# Tuning a minibinder against a bacterial kinase

A tyrosine on one helix of the target, a bacterial kinase, is the landmark of this site, offering both an aromatic ring to pack against and a hydroxyl for hydrogen bonding. The site extends across a strand bearing isoleucine and arginine to a loop bearing phenylalanine. A 63-residue minibinder meets this surface with two helices.

Target sequence: MEMIIFTGIPASGKSSLYKELFFNSHIRISMDLLNTRNKEGKLLQYCFDTQSKMVIDNTNVSRENRRKYIQLAIQNKYSIVGYFFESDIRDCLERNKNRKDSINETGIKAKYKELELPSLEEGFDQIVKVKIINNQFKISDYEI

Starting binder: SELVRRYLRFVDDIIRLKRRRFRRAARESGNGGMTPEEIRRKLDSDVAFLRDLLMAQLRETMQ

All structures and outcomes here are computed predictions, plausible but unverified by measurement. Each round mutates the parent sequence, meaning the best binder so far, and is judged against it.

## The rim near the binder's two ends

Round 1. Binder Glu60, on helix 2, forms a salt bridge with target Arg28. Does Glu60→Asp improve recognition of the target?

Prediction: No, recognition is essentially unaffected. Aspartate keeps the bridge and adds a salt bridge and a backbone hydrogen bond with target Lys19, while binder Leu53 loses touch with target Leu33. These changes may offset each other, and the parent sequence stays.

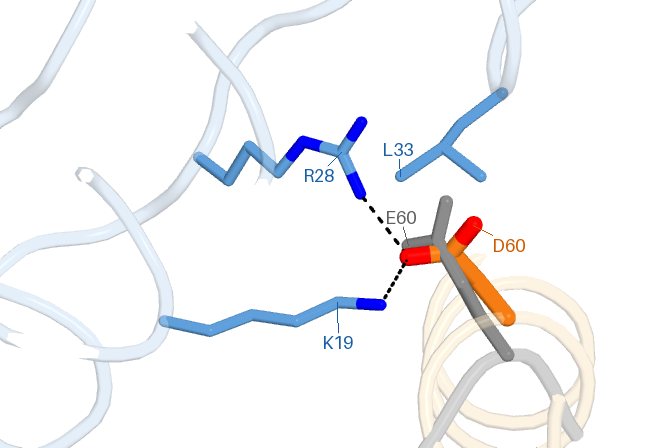
Glu60→Asp beside target Lys19, Arg28 and Leu33, with the old side chain gray, the new one orange and target residues blue. Each close-up shows one of several predicted models, with close polar atoms joined by dashes; the discussion ignores those that don't recur across predictions.

Round 2. Binder Glu2, on helix 1, rests against target Asn24. What is your call on Glu2→Tyr: keep, cut or indifferent?

Prediction: Indifferent; modelled binding is flat. The ring meets the same asparagine and finds no further partner, so the mutation is not adopted.

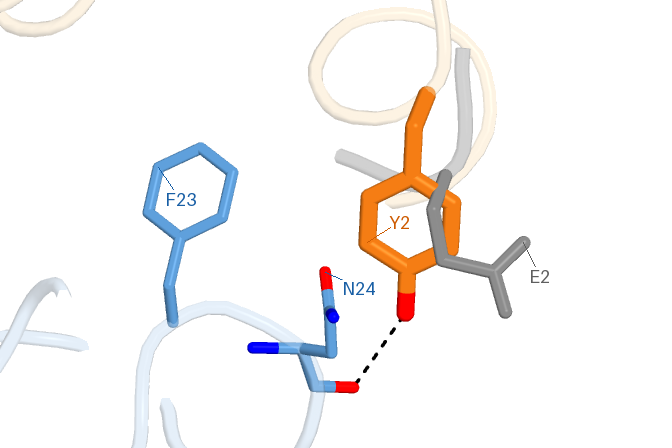
Glu2→Tyr beside target Phe23 and Asn24.

Round 3. Glu2→His replaces the same glutamate next to target Asn24. Which label fits: beneficial, detrimental or neutral?

Prediction: Neutral. Histidine also touches Asn24, while binder Ile14 loses contact with target Thr50. Three quite different side chains fare alike, suggesting that position 2 contributes little. Glutamate stays.

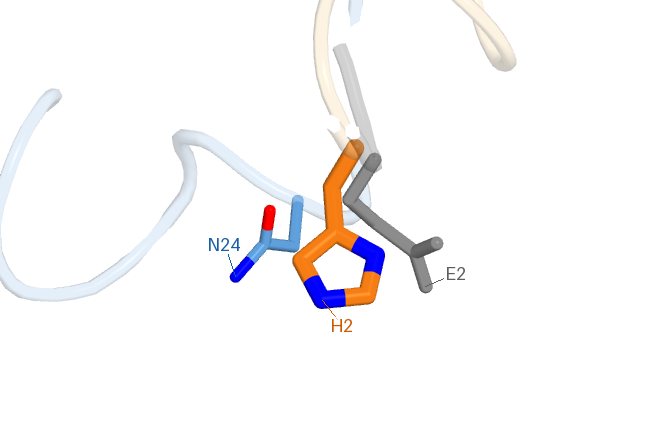
Glu2→His beside target Asn24.

## The target's tyrosine helix and nearby loops

Round 4. On helix 2, binder Phe49 lies against target Leu34, Lys39, Leu43 and the landmark Tyr46, which binder Leu50 also touches. Say we engineer in Phe49→Gln + Leu50→Lys: gain, loss or no real change in binding?

Prediction: A large loss. The binder can no longer be placed reliably, so its new contacts are unknown. Polar side chains probably suit this largely hydrophobic patch poorly, though neither mutation can be blamed alone. Both are dropped.

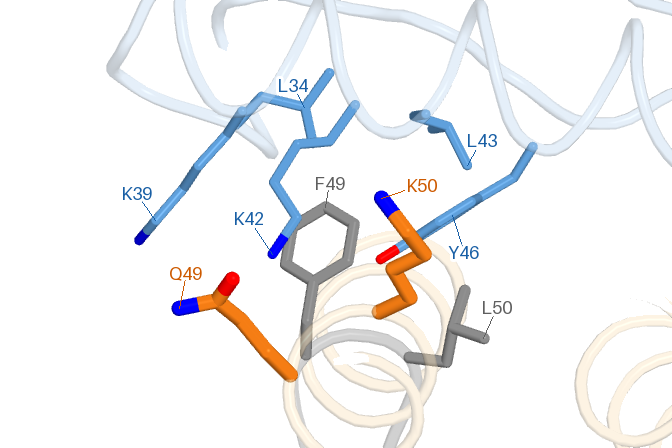
Phe49→Gln + Leu50→Lys laid onto the earlier pose, with target Leu34, Lys39, Lys42, Leu43 and Tyr46.

Round 5. Binder Leu17, on helix 1, touches target Asp49. Is the binder worse after Leu17→Arg than the parent sequence?

Prediction: No, it is expected to bind better. Arginine hydrogen bonds to target Ser52 and the backbone of Thr50, and a long donor plausibly suits this polar edge better than leucine does.

The pose also shifts. Binder Tyr7 gains contacts with target Phe23 and Asn24, and binder Phe10 leaves target Leu43 and meets Asn24. Binder Glu2 parts from that asparagine, and binder Arg6 loses its hydrogen bond to the Phe23 backbone. Arg17 enters the parent sequence.

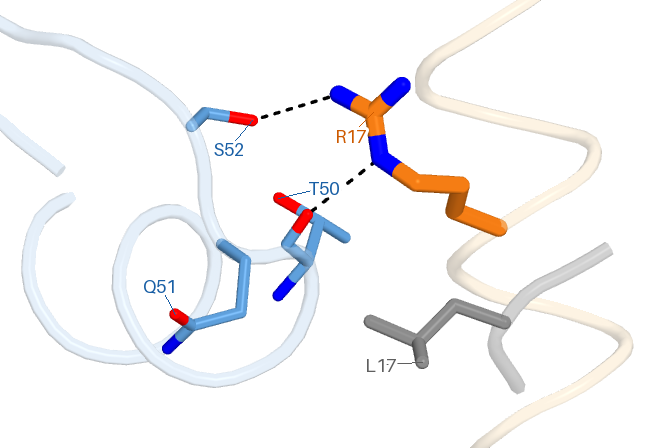
Leu17→Arg with target Thr50, Gln51 and Ser52, the old binder laid onto the new pose.

Round 6. Binder Arg6, on helix 1, now simply leans on target Asn24. With Arg6→Gln, does binding drop?

Prediction: No, computed binding holds steady. Glutamine hydrogen bonds to Asn24, while binder Arg21 stops packing against target Asp49. The new bond may do little more than replace one to water. Arg6 stays.

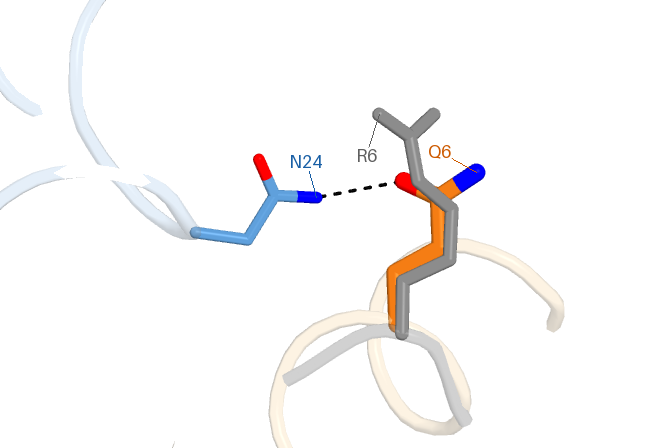
Arg6→Gln beside target Asn24.

## The target's strand and its flanks

Round 7. On helix 2, binder Leu53 contacts target Leu34 and Leu43, and binder Glu60 now touches target Leu33. Does Leu53→Ala + Glu60→Asp improve recognition?

Prediction: Yes, modelled recognition improves greatly. Alanine retains the Leu43 contact, and aspartate adds a salt bridge to target Arg28 while still touching Leu33. Binder Asp46 gains a hydrogen bond to target Tyr46, and binder Phe49 gains contact with Leu43.

The smaller side chains may let helix 2 seat more snugly. Glu60→Asp alone is neutral in round 1, but that precedes the pose shift, so credit stays with the pair. Both are carried forward.

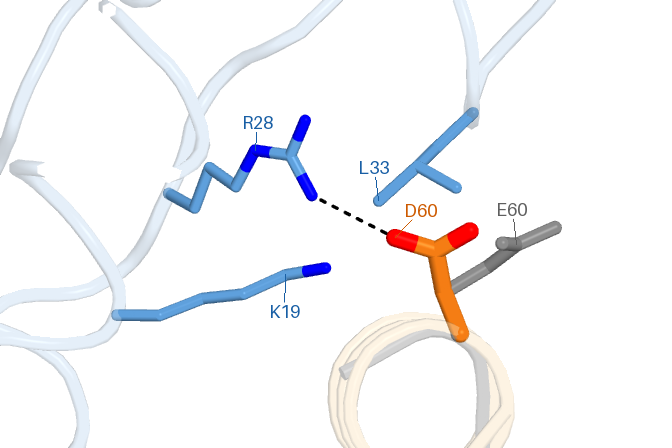
Glu60→Asp beside target Lys19, Arg28 and Leu33.

Round 8. On helix 1, binder Phe10 covers target Asn24, Ser25, His26 and Ile27, while binder Lys18 forms a salt bridge with target Asp49 and touches Thr50. Your call on Phe10→Ser + Lys18→Tyr: keep, cut or indifferent?

Prediction: Cut; expected binding worsens sharply. Serine makes no lasting contact. The new tyrosine lies against target Tyr46, Asp49 and Thr50 without a salt bridge, and binder Arg21 moves its packing from Thr50 to Asp49. Losing the phenyl ring, the charge pair or both could be responsible.

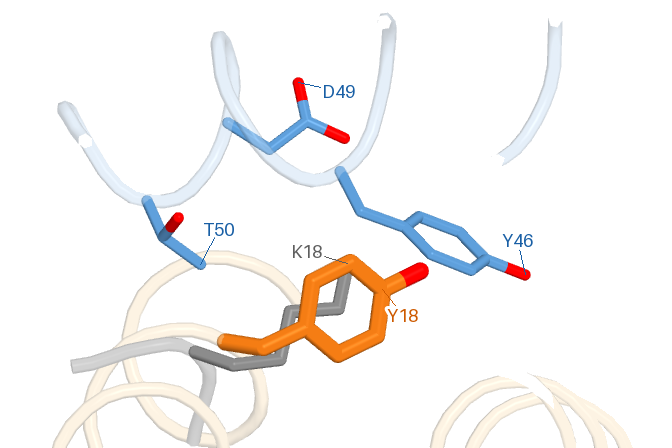
Lys18→Tyr beside target Tyr46, Asp49 and Thr50.

Round 9. Binder Thr61, on helix 2, sits against target Lys19 and Phe23. Is Thr61→Asp beneficial, detrimental or neutral?

Prediction: Detrimental. Aspartate forms a salt bridge with Lys19 but gives up Phe23, and binder Gln57 loses its packing against target Arg28. The added charge pair apparently cannot repay the lost packing, so Thr61 stays.

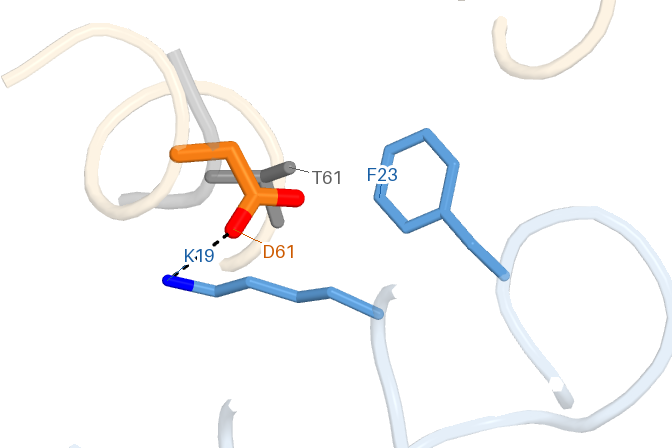
Thr61→Asp beside target Lys19 and Phe23.

Round 10. Binder Tyr7, on helix 1, contacts target Phe23 and makes a backbone hydrogen bond with Asn24. Say we introduce Tyr7→Met: gain, loss or no real change?

Prediction: A large loss. Methionine still reaches Phe23, but the hydrogen bond disappears. A rigid ring with a polar tip probably fits this loop in a way that a flexible chain cannot. Tyrosine is retained.

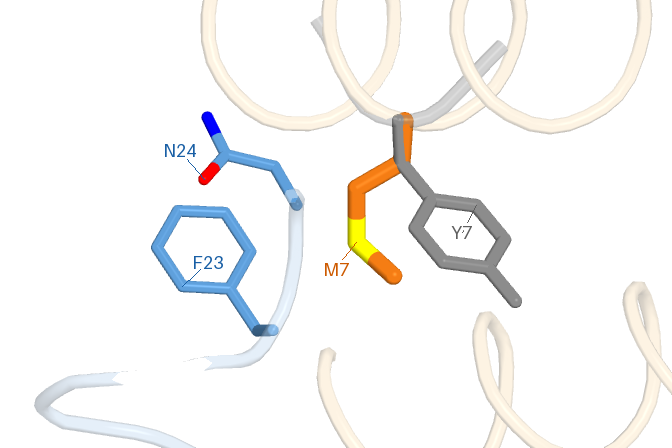
Tyr7→Met beside target Phe23 and Asn24.

Round 11. Binder Arg21, on helix 1, hydrogen bonds to the backbone of target Asp49 and touches Thr50. Binder Asp46, on helix 2, both packs against and hydrogen bonds to target Tyr46. Is the binder worse after Arg21→Thr + Asp46→Tyr?

Prediction: Yes, it is predicted to bind far worse. Threonine only grazes Asp49, and the binder's new tyrosine meets the target's without a hydrogen bond. Shorter reach at position 21, or extra bulk and the missing bond at 46, could explain this. Neither mutation is kept.

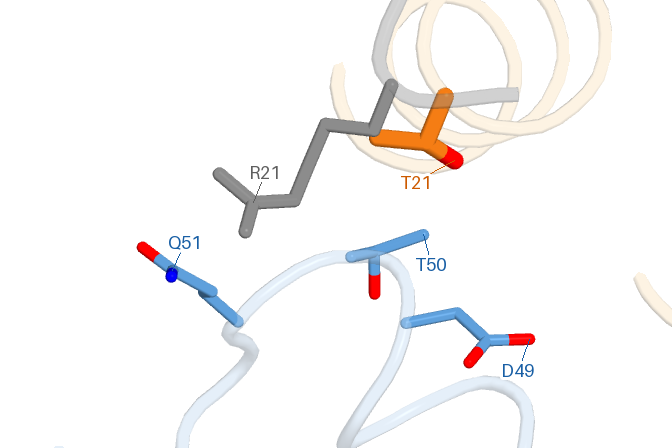
Arg21→Thr beside target Asp49, Thr50 and Gln51.

Round 12. Binder Phe10 spans target Asn24 through Ile27, and binder Asp46 hydrogen bonds to target Tyr46. Judge Phe10→Tyr + Asp46→Asn: does binding drop?

Prediction: Yes, modelled binding drops. The new tyrosine hydrogen bonds to the backbone of target Ser25, His26 and Ile27, but packs against only Asn24 and Ser25. Asparagine preserves the contacts with target Tyr46, and binder Gln57 picks up target Tyr18. Trading hydrophobic packing for polar bonds may be costly, although the lost charge at 46 could also matter. The pair is set aside.

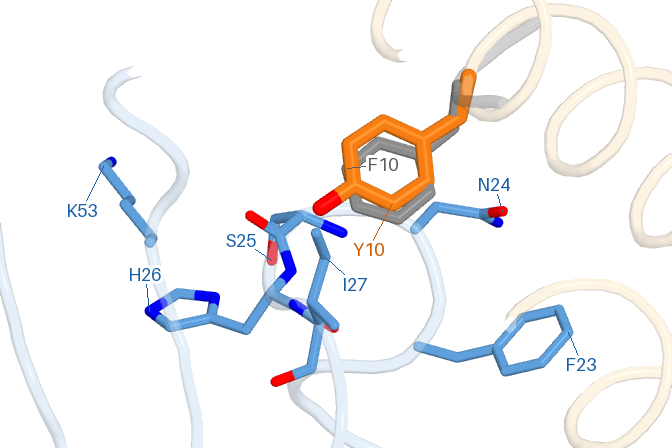
Phe10→Tyr beside target Phe23, Asn24, Ser25, His26 and Ile27.

Round 13. Phe10→Gln changes only the binder ring that covers target Asn24 through Ile27. Does it improve recognition?

Prediction: No, computed recognition is much worse. Glutamine touches Asn24 alone, and binder Tyr7 loses its backbone hydrogen bond there. This single mutation shows that position 10 matters in its own right, probably through the ring's broad packing surface. Phe10 remains.

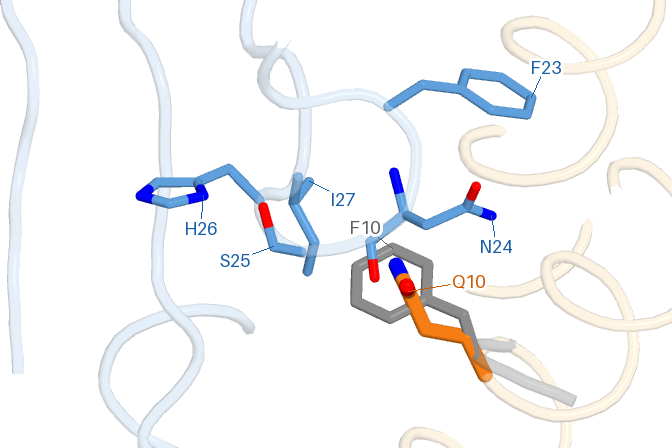
Phe10→Gln with the target stretch from Phe23 to Ile27.

Round 14. Binder Leu54, on helix 2, nestles against target Ile27. What is the call on Leu54→Lys: keep, cut or indifferent?

Prediction: Cut; expected binding falls steeply. No trustworthy arrangement of the complex emerges, so there are no new contacts to read. A likely cause is the cost of burying a charge against the strand's hydrophobic isoleucine.

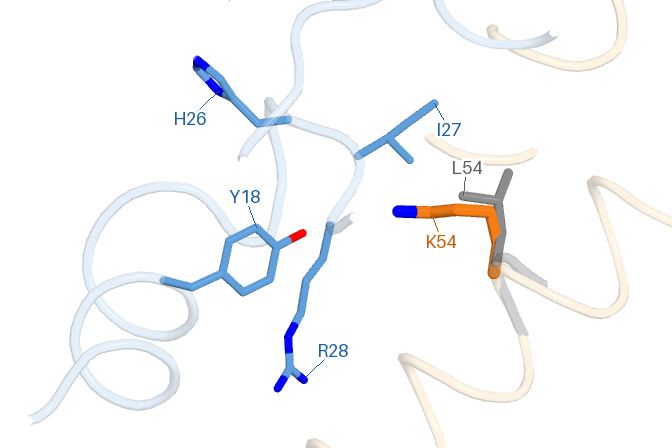
Leu54→Lys with target Tyr18, His26, Ile27 and Arg28.

Round 15. Binder Gln57, on helix 2, lies against target Arg28 and hydrogen bonds to its backbone. Which label fits Gln57→Asn: beneficial, detrimental or neutral?

Prediction: Beneficial. Asparagine makes hydrogen bonds and packing contacts with both target Tyr18 and Arg28. Being one methylene shorter seems to place the amide where it can serve two partners. Asn57 joins the parent sequence.

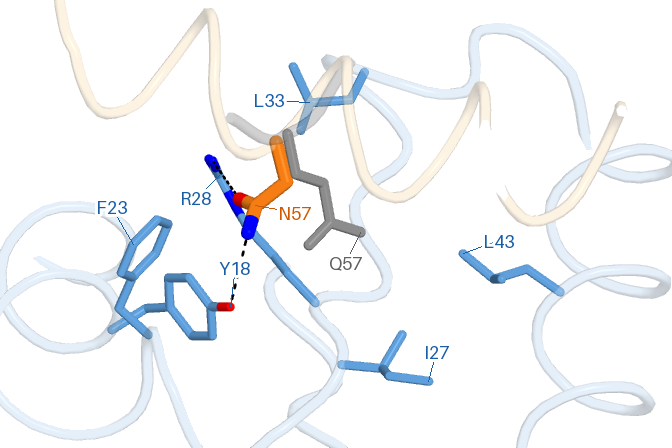
Gln57→Asn among target Tyr18, Phe23, Ile27, Arg28, Leu33 and Leu43.

## Across the face, from target Phe23 to Asp49

Round 16. On helix 1, binder Phe10 covers target Asn24 through Ile27, and binder Ile14 also touches Ile27. Say we build Phe10→His + Ile14→Thr: gain, loss or no real change?

Prediction: A loss. Histidine hydrogen bonds to the Asn24 backbone but packs against only Asn24 and Ser25, while threonine merely brushes target Ile27, Thr50 and Ser52. Binder Arg21 gains target Gln51, and binder Lys18 loses target Tyr46. Both mutations thin the hydrophobic cover on Ile27, a plausible shared cause, and neither is adopted.

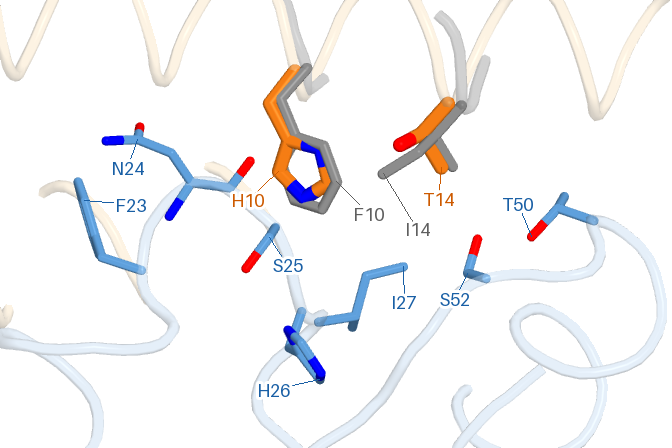
Phe10→His + Ile14→Thr with target Phe23 through Ile27, Thr50 and Ser52.

Round 17. Binder Tyr7 engages target Phe23 and Asn24, and binder Leu50 touches target Tyr46. Is the binder worse after Tyr7→Trp + Leu50→Phe?

Prediction: Yes, its modelled binding is far worse. Tryptophan keeps Phe23 but lacks the hydrogen bond with Asn24. Phenylalanine spreads across target Ile27, Leu43 and Tyr46, while binder Asn57 loses its packing against target Tyr18. The missing bond echoes round 10, though crowding by either larger side chain may contribute. The parent sequence stands.

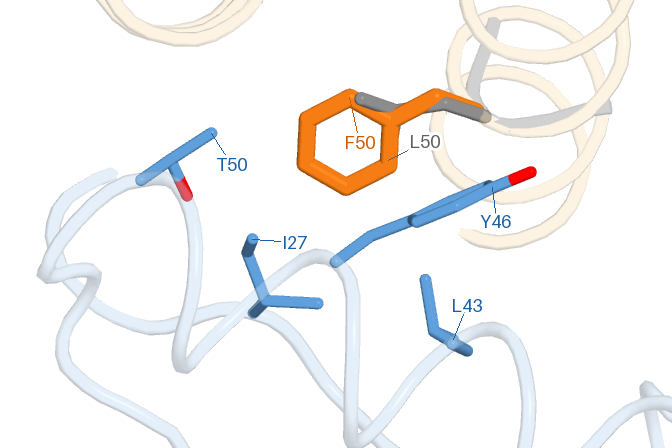
Leu50→Phe beside target Ile27, Leu43, Tyr46 and Thr50.

Round 18. Binder Arg21 hydrogen bonds to the backbone of target Asp49, and binder Thr61 contacts target Lys19 and Phe23. Judge Arg21→Tyr + Thr61→Phe: does binding drop?

Prediction: No, computed binding holds steady. Tyrosine rests against Asp49, phenylalanine keeps both of threonine's partners, and binder Asn57 trades packing against target Tyr18 for Leu33. Both positions may tolerate rings that maintain contact, unless opposite effects cancel. The pair is not carried forward.

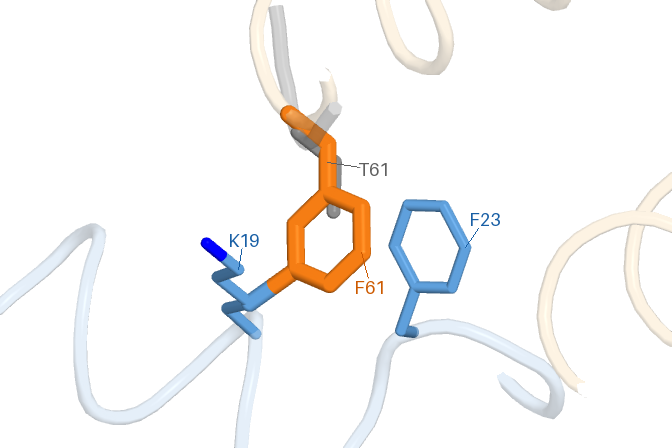
Thr61→Phe beside target Lys19 and Phe23.

## The whole interface

The best design carries Leu17→Arg + Leu53→Ala + Gln57→Asn + Glu60→Asp. It is predicted to bind far better than the starting binder, and its interface is modelled with confidence.

Final binder: SELVRRYLRFVDDIIRRKRRRFRRAARESGNGGMTPEEIRRKLDSDVAFLRDALMANLRDTMQ

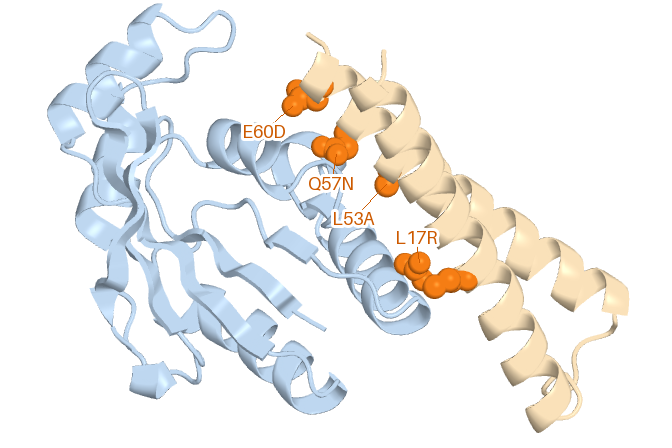
The final complex, with the target pale blue, the binder pale orange and side chains that differ from the start as orange spheres.

On binder helix 1, the predictions favor Tyr7 against target Phe23 and Asn24, and Phe10 across the loop leading to target Ile27, which binder Ile14 also covers. At the polar edge they favor a long hydrogen bond donor, Arg17, reaching target Thr50 and Ser52. Binder Lys18 pairs with target Asp49 nearby, though its contribution is never isolated.

On helix 2, they favor hydrophobic Leu54 against target Ile27. Paired mutations also support keeping binder Phe49, Leu50 and the hydrogen-bonding Asp46 around target Tyr46. Further along, shorter side chains fare well: Asn57 between target Tyr18 and Arg28, and Ala53 together with Asp60, which ends up bridging target Lys19 and Arg28. Binder positions 2 and 6 appear tolerant.

The predictions disfavor a positive charge at binder position 54, a negative one at 61, polar replacements for Phe10 or for the Phe49 and Leu50 pair, and substitutes for Tyr7 that give up its hydrogen bond. On this target, they favor adding polar contacts where the central hydrophobic packing can be kept.